Side chains at the interface of an OB-fold minibinder

The surface this binder covers is a set of beta strands and their flanking loops, with exposed aromatic rings among polar and charged groups. It belongs to an OB-fold domain-containing protein from Actinomycetes.

Target sequence: MTTFVPPSDLFRVDGDSVYLLASRSSTSDHLVFPAEAGREVVELGPEGRLYTWTSQEFPPPSPPALPDGDFRPFGVGYVEFPQGLLVEGRLTTCNPDELTIGGRMRVVLVPFAGGEIFAFAPADRAEGDQ

Starting minibinder, 93 residues: MMRLVKVRARKRSDGILVVSMYFYDDDKGEIEVRSIQMDASDATLEEVKKLIQSFAYVLLNGEPPPRSLDQRQPVVDLDSVGMDNLAKIIEEQ

Predicted starting complex, target first:
């Protein structure tokens, strides 16, 4: 059995910045994500560092196969925040030319299933627009 | 049907750990390979194994709800999978 936190409990938006909501664990002194109910929230972000990633470039084979046109490759990775916590999320790109281990990543919201989920985007790209 | 059949590790000249996951596609009789890269200089073998398990799960089953690595359950049994060089590399760092 897995414990799920609804998406609205995962992040907070403040202007153009998105923060992930973590807490200390009730059983240890370490931070955990998602936050545990009833614990003081510790905000992560708006940036972290790309720790590791991979791309899913084939349809997952465990469920029944889907038509090829329904599958889209995506990146998934772990971002390390300054507090030392590694958090898994989708990446806005799976192009290895745009991703650097240790590179700055910004928490963003992306459309998913009629709503929004958080994802990680390379922060260095935004520098050139300002 | 795909299943994880082998994991190999190597260290790049710049010190980055590269871990390759080999998946056998039973339907096609073919191997698919995906790699992860990380700076594992402070990582333990158990932390690296947990990352491998997490990514292998995603690749085989699709993306689960997001959580920090310490909240992941190890659902892929790496003890039954051949793992080349990983322990040596981590222990030598």
């Amino acid at each position: 059995m897995t414990t799920f936190v609804p998406p609205s409990d995962l992040f907070r938006v403040d202007g153009d910045s998105v923060y992930l909501l973590a807490s200390r664990s009730s059983t240890s002194d370490h931070l955990v994500f998602p936050a545990e109910a009833g614990r003081e929230v510790v905000e992560l972000g708006p940036e972290g560092r790309l720790y590791t990633w991979t791309s899913q470039e084939f349809p997952p084979p465990s469920p029944p196969a889907l038509p090829d046109g329904d599958f889209r490759p995506f990146g998934v990775g772990y971002v390390e925040f300054p507090q030392g916590l590694l958090v898994e999320g989708r990446l806005t790109t799976c192009n290895p030319d745009e991703l650097t281990i240790g590179g700055r990543m910004r928490v963003v919201l992306v459309p998913f299933a009629g709503g929004e989920i958080f994802a990680f985007a390379p922060a260095d790209r935004a520098e050139g627009d300002q | 049907m795909m299943r994880l059949v082998k994991v190999r590790a190597r260290k790049r000249s710049d010190g980055i750990l590269v871990v390759s996951m080999y998946f056998y596609d039973d339907d096609k009789g073919e191997i698919e390979v995906r790699s992860i890269q990380m700076d594992a200089s402070d990582a333990t073998l158990e932390e690296v194994k947990k990352l491998i398990q997490s990514f292998a799960y995603v690749l085989l089953n699709g993306e689960p709800p997001p959580r920090s690595l310490d909240q992941r359950q190890p659902v892929v049994d790496l003890d039954s999978v051949g793992m080349d060089n990983l322990a040596k590399i981590i222990e030598e760092q």

All structures and effects here come from comparing computer predictions of the interface, not from measurement. Edits always name binder residues. Each design is built on and compared with the baseline, the best design so far.

Q: What does A40Y/S54T/L69V do to the starting design?

A: It is expected to hurt badly. In the baseline, binder S54 hydrogen-bonds to target Y78, and binder L69 rests against target Y78 and L86. Threonine and valine branch near the backbone and may fit poorly there, but the variant cannot be placed reliably, so the cause stays open.

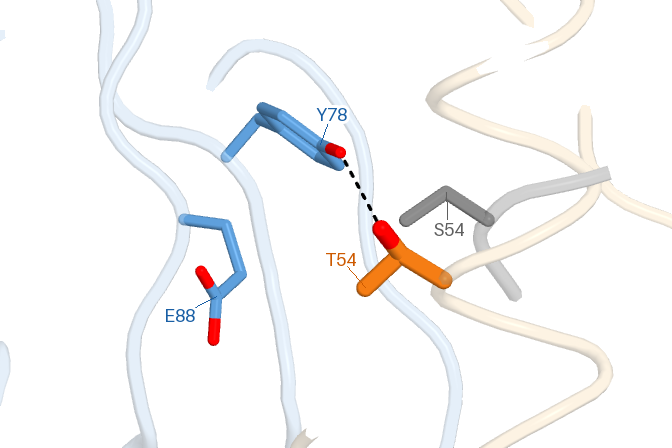
S54T beside target Y78 and E88, with the old side chain gray, the new one orange and target residues blue. Only one of the repeated predictions is pictured each time, with dashes for its possible hydrogen bonds; a bond that most other predictions lack is treated as absent in the text.

Q: How does S54Y/L59Q/P66F/Q71W fare?

A: This set is also expected to hurt greatly. The original residues meet target Y78, Q56 and F58, F118, and V32, respectively. Three new aromatic side chains could crowd the interface, though there is no trustworthy model of the complex to confirm it.

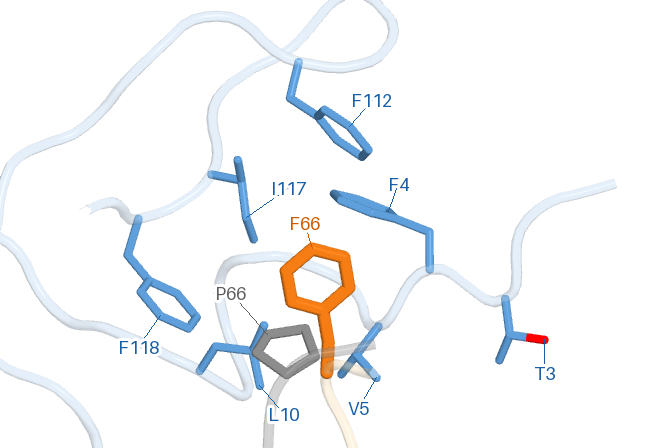
P66F near target F4, L10, F112 and F118.

Q: What about N61H/L69M/D70V?

A: Little change is expected, and the baseline stays. Binder M69 keeps leucine's contacts with target Y78 and L86, including the backbone hydrogen bond to L86, suggesting that a flexible hydrophobic chain can substitute. Binder positions 61 and 70 have little target contact in either version.

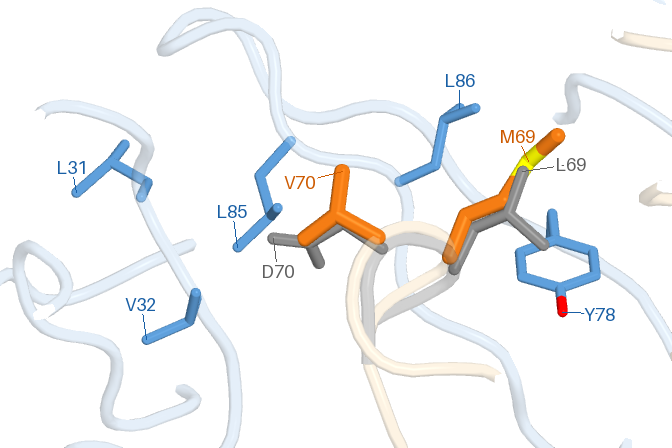
L69M/D70V with target V32, Y78, L85 and L86.

Q: What follows from D39P/R67E?

A: The pair is expected to hurt. Binder P39 gains contact with target Y51 and I101, but binder position 67 loses its backbone hydrogen bond to target E88. Repulsion between the glutamates may shift the loop, and proline may also distort the binder's third strand.

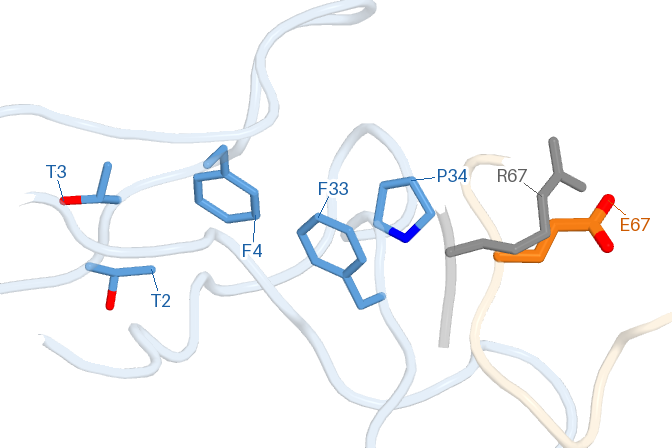
R67E near target F4, F33 and P34.

Q: And D42R/R67V?

A: These edits are expected to help greatly, and both enter the baseline. Binder D42 has no lasting target contact, whereas the longer, positive arginine lies against target Y51 and forms a salt bridge with target E80. Binder V67 adds nonpolar contact with target P34 and keeps the backbone bond to target E88. Either edit could contribute.

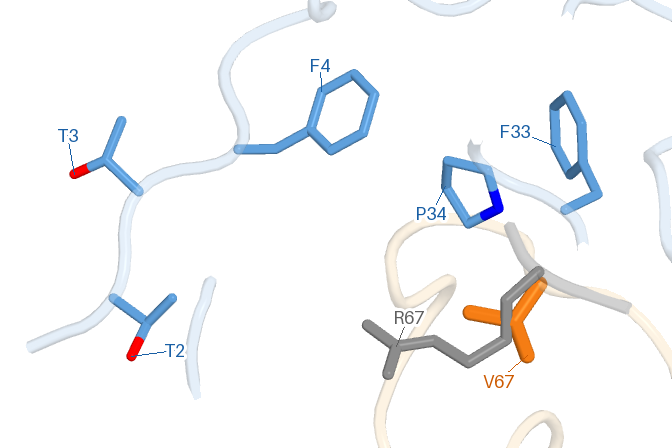
R67V near target F4, F33 and P34.

Q: How does S54M/R72H compare?

A: It is expected to hurt. Binder M54 still touches target Y78 but lacks serine's hydrogen bond to it, and binder H72 gives up the salt bridge to target E88. The bridge from binder E63 to target R90 also goes, so lost polar pairing is a plausible cause.

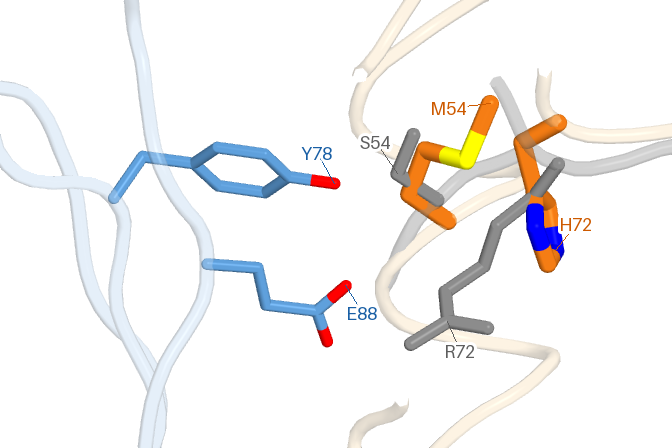
S54M/R72H with target Y78 and E88.

Q: What is the effect of M2L/R34K?

A: Together they are expected to hurt. Both positions stay against target F58, while binder K34 trades arginine's hydrogen bond to the target E57 backbone for a salt bridge with that residue. These contacts do not clearly explain the decline.

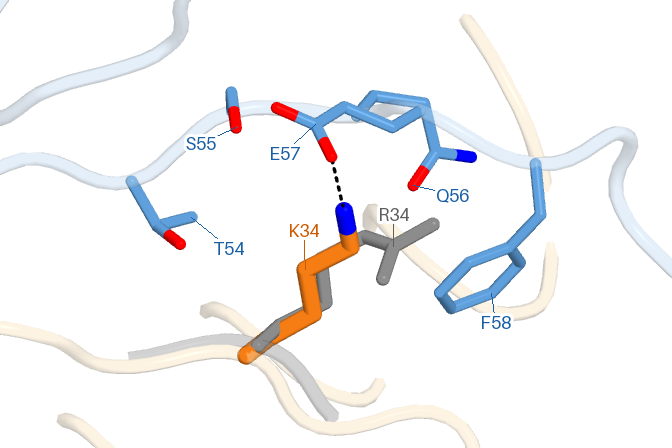
R34K beside target Q56, E57 and F58.

Q: What happens with R34K/I36M/L59A/V67R?

A: This combination is expected to help and becomes the baseline. Here binder K34 leaves target E57 to touch target T54 and hydrogen-bond to Q56. The smaller binder A59 meets target F58 instead of Q56, perhaps making room for the lysine, which could explain why R34K fares differently in this company. Binder M36 stays peripheral, and the restored R67 keeps the backbone bond to target E88, which also gains a hydrogen bond from binder S54.

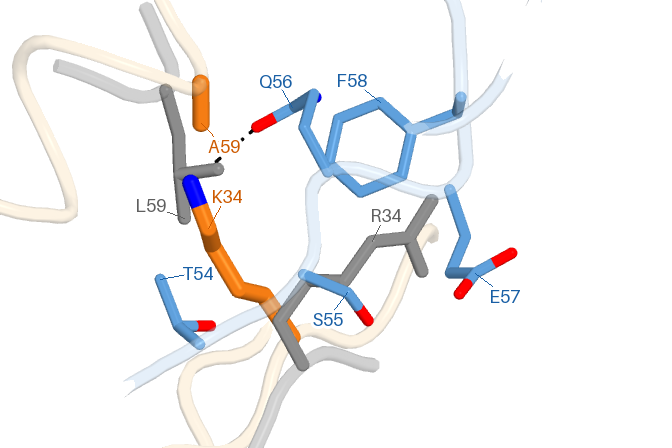
R34K/L59A with target T54, Q56 and F58.

Q: Where does M2N/M38R/E63D/P65K land?

A: It is expected to hurt. Binder N2 adds a hydrogen bond to the target P59 backbone, and binder R38 adds one to target Y51. However, the shorter binder D63 loses target F74, and binder R42 no longer lies against target Y51. The new bonds may not repay the lost contact with these rings.

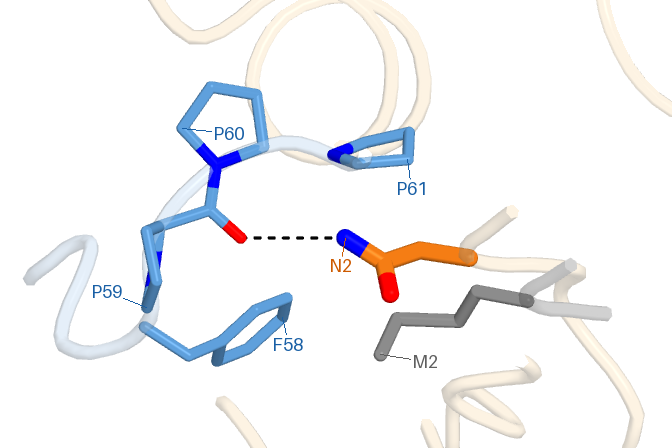
M2N beside target F58, P59, P60 and P61.

Q: What comes of S35N/P64V/R72V?

A: The three are expected to help and are carried forward. Binder P64 only grazes target E88, but valine settles among target F74, V76, E88, G89 and R90. Binder N35 keeps the backbone hydrogen bond with target T54. The salt bridge to target E88 passes from binder position 72 to R67, while that between binder E63 and target R90 is lost. Filling a partly hydrophobic patch with valine is a likely benefit, though no design isolates it.

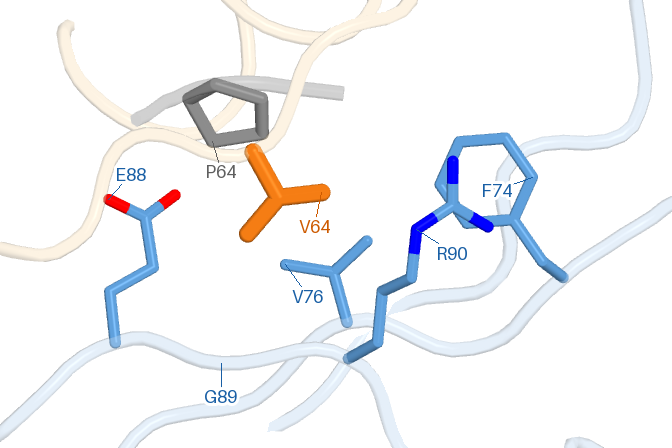
P64V among target F74, V76, E88, G89 and R90.

Q: How does F55L/S68D/L69Y/V72T turn out?

A: These edits are expected to hurt. Binder F55 spans target T52, W53, T54, V76 and Y78, whereas leucine reaches only T54. Binder positions 68 and 69 lose their hold, including backbone bonds to target F33 and L86, and binder T72 makes no lasting contact. Both helix and loop appear less well seated.

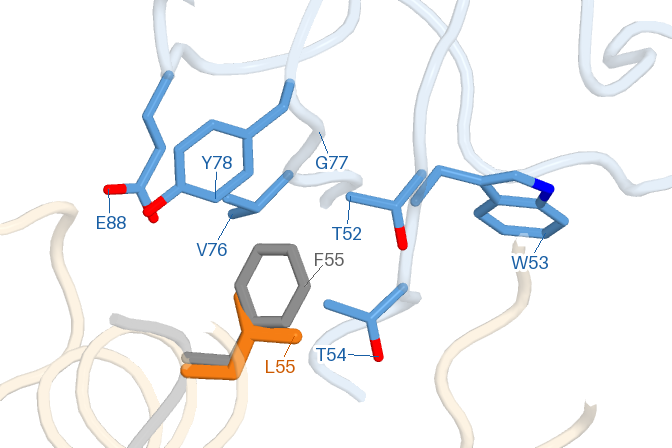
F55L with target T52, W53, T54, V76 and Y78.

Q: What does M36R/L51A/L60A do?

A: It is expected to hurt severely. Binder R36 gains contact with target T52, but binder A51 loses leucine's contacts with target T52 and Y78, possibly leaving a gap under the helix. Binder K34 also lets go of target T54 and Q56. Binder position 60 only skims the target either way.

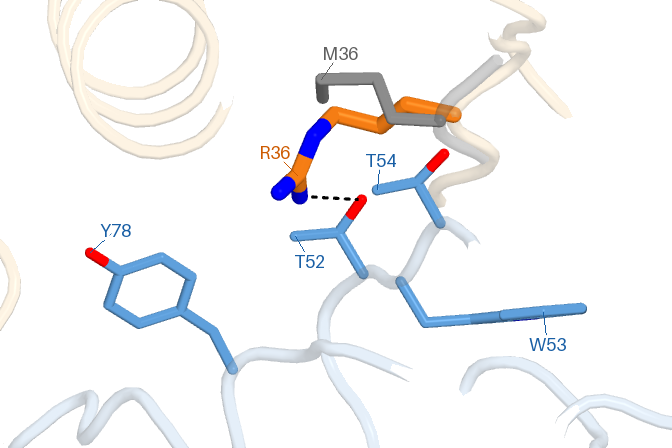
M36R near target T52, W53, T54 and Y78.

Q: What about R67L/D70V?

A: The expected effect is neutral, so neither edit is kept. Binder L67 loses the salt bridge to target E88 but retains the backbone bond, which suggests that the backbone bond matters more. Binder position 70 remains at the fringe, near target L31 and V32.

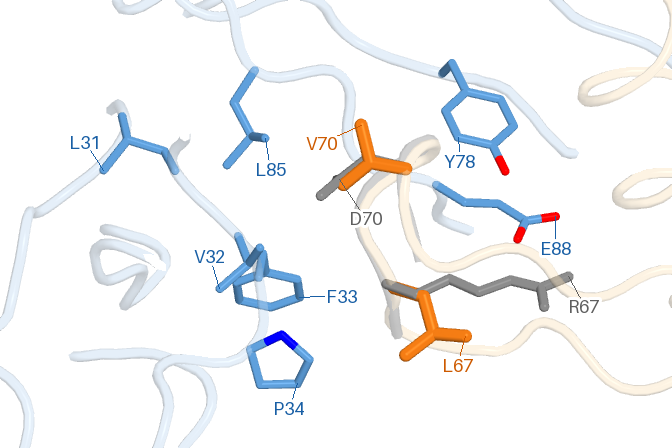
R67L/D70V with target L31, V32, P34 and E88.

Q: And D27G/N35L/Q71M?

A: This design is expected neither to help nor to hurt, and the baseline stands. Binder L35 makes the same backbone hydrogen bond with target T54 as asparagine and serine do, so its side chain seems secondary. Binder M71 loosens contact with target V32, and binder G27 gives up only a faint touch on target S62.

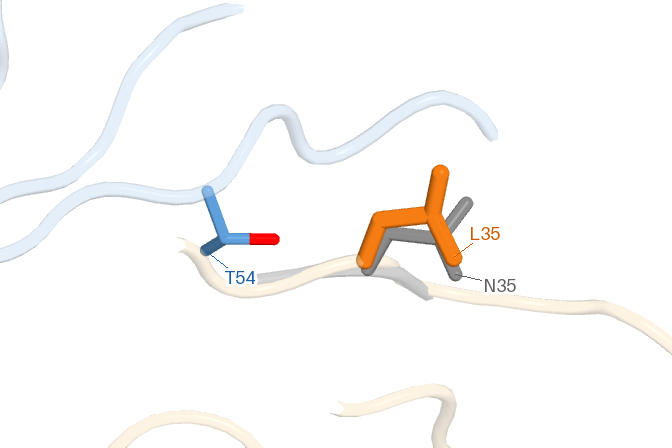
N35L beside target T54.

Q: How does S54I/R67F/L69Y fare?

A: It is expected to hurt a great deal. Lacking a hydroxyl, binder I54 loses the hydrogen bonds to target Y78 and E88. Binder F67 disengages, and binder Y69 still touches target Y78 and L86 but loses its backbone bond. The rings may push the loop out of alignment with the target strand.

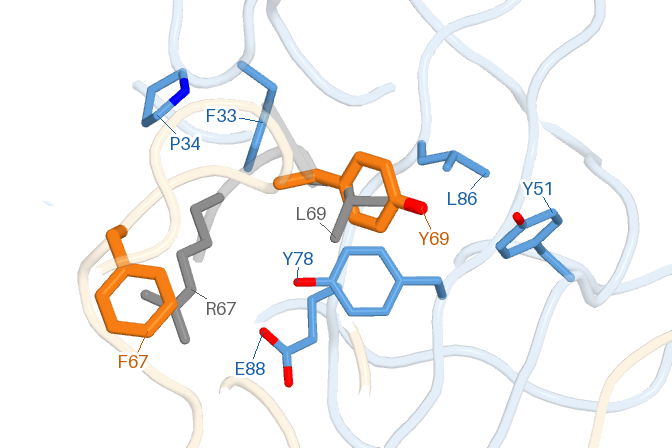
L69Y/R67F with target F33, Y78, L86 and E88.

Q: What is the outcome of L51K/S54N?

A: The pair is expected to hurt. Binder K51 keeps target T52 but swaps target Y78 for Y51. Binder N54 still hydrogen-bonds to target Y78, yet no longer nestles against it or bonds to target E88. Poorer coverage of that tyrosine may be the cost.

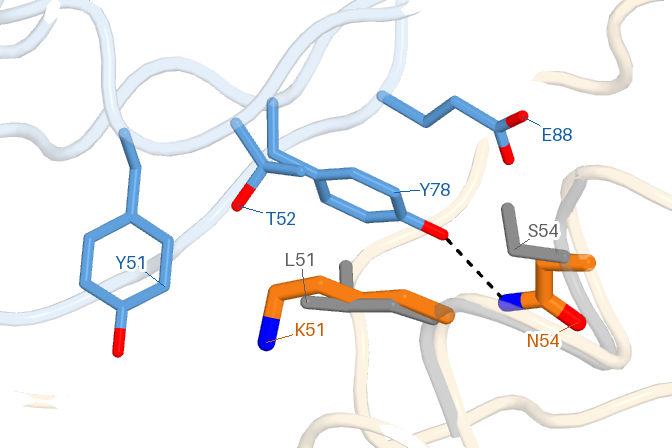
L51K/S54N with target Y51, T52, Y78 and E88.

Q: What results from M2H/F55W/A59I?

A: This trio is expected to hurt. Binder W55 loses target T52 and W53 while gaining G77, so a larger ring does not cover more here. Binder H2 loses target P61, and binder I59 meets target F58 as alanine does. The blame cannot be assigned to one edit.

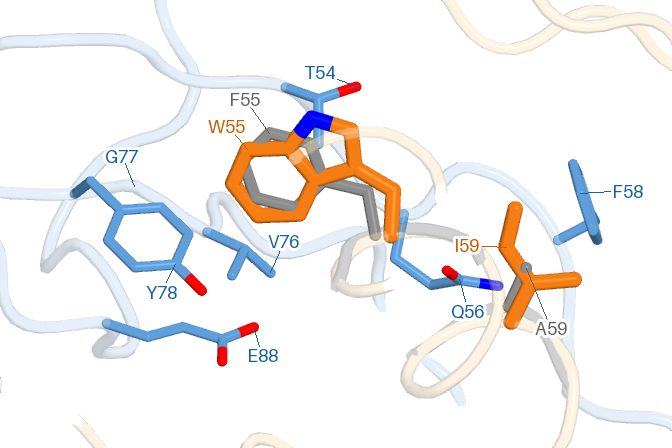
F55W/A59I with target T54, F58, V76, G77 and Y78.

The best design overall is the baseline reached with S35N/P64V/R72V. It differs from the start by R34K/S35N/I36M/D42R/L59A/P64V/R72V, edits that together are expected to help greatly, and its interface is modelled with confidence.

Final sequence: MMRLVKVRARKRSDGILVVSMYFYDDDKGEIEVKNMQMDASRATLEEVKKLIQSFAYVALNGEVPPRSLDQVQPVVDLDSVGMDNLAKIIEEQ

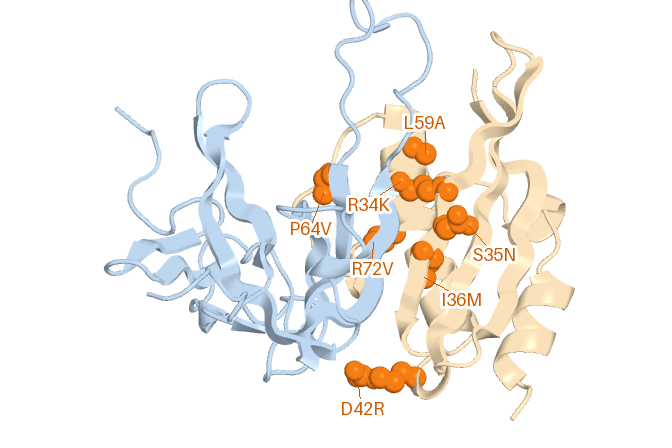
The final complex, with the target pale blue, the binder pale orange and side chains that differ from the start as orange spheres.

The predictions favor a binder whose helix covers the target strands around T52, V76 and Y78. That means leucine at binder position 51, phenylalanine at 55, and a small serine at 54 that hydrogen-bonds to target Y78 and E88. In the following binder loop, they favor valine at 64, serine at 68 and leucine or methionine at 69, with backbone bonds to target E88, F33 and L86 intact. Toward the edges, they favor arginine at binder position 42, reaching target Y51 and E80, and lysine at binder position 34 together with alanine at 59.

Binder positions 35 and 70 appear tolerant, and 67 accepts arginine, valine or leucine. The predictions argue against larger residues at 54, alanine or lysine at 51, resizing the ring at 55, glutamate or phenylalanine at 67, and tyrosine at 69, though each of these warnings rests on designs with several edits.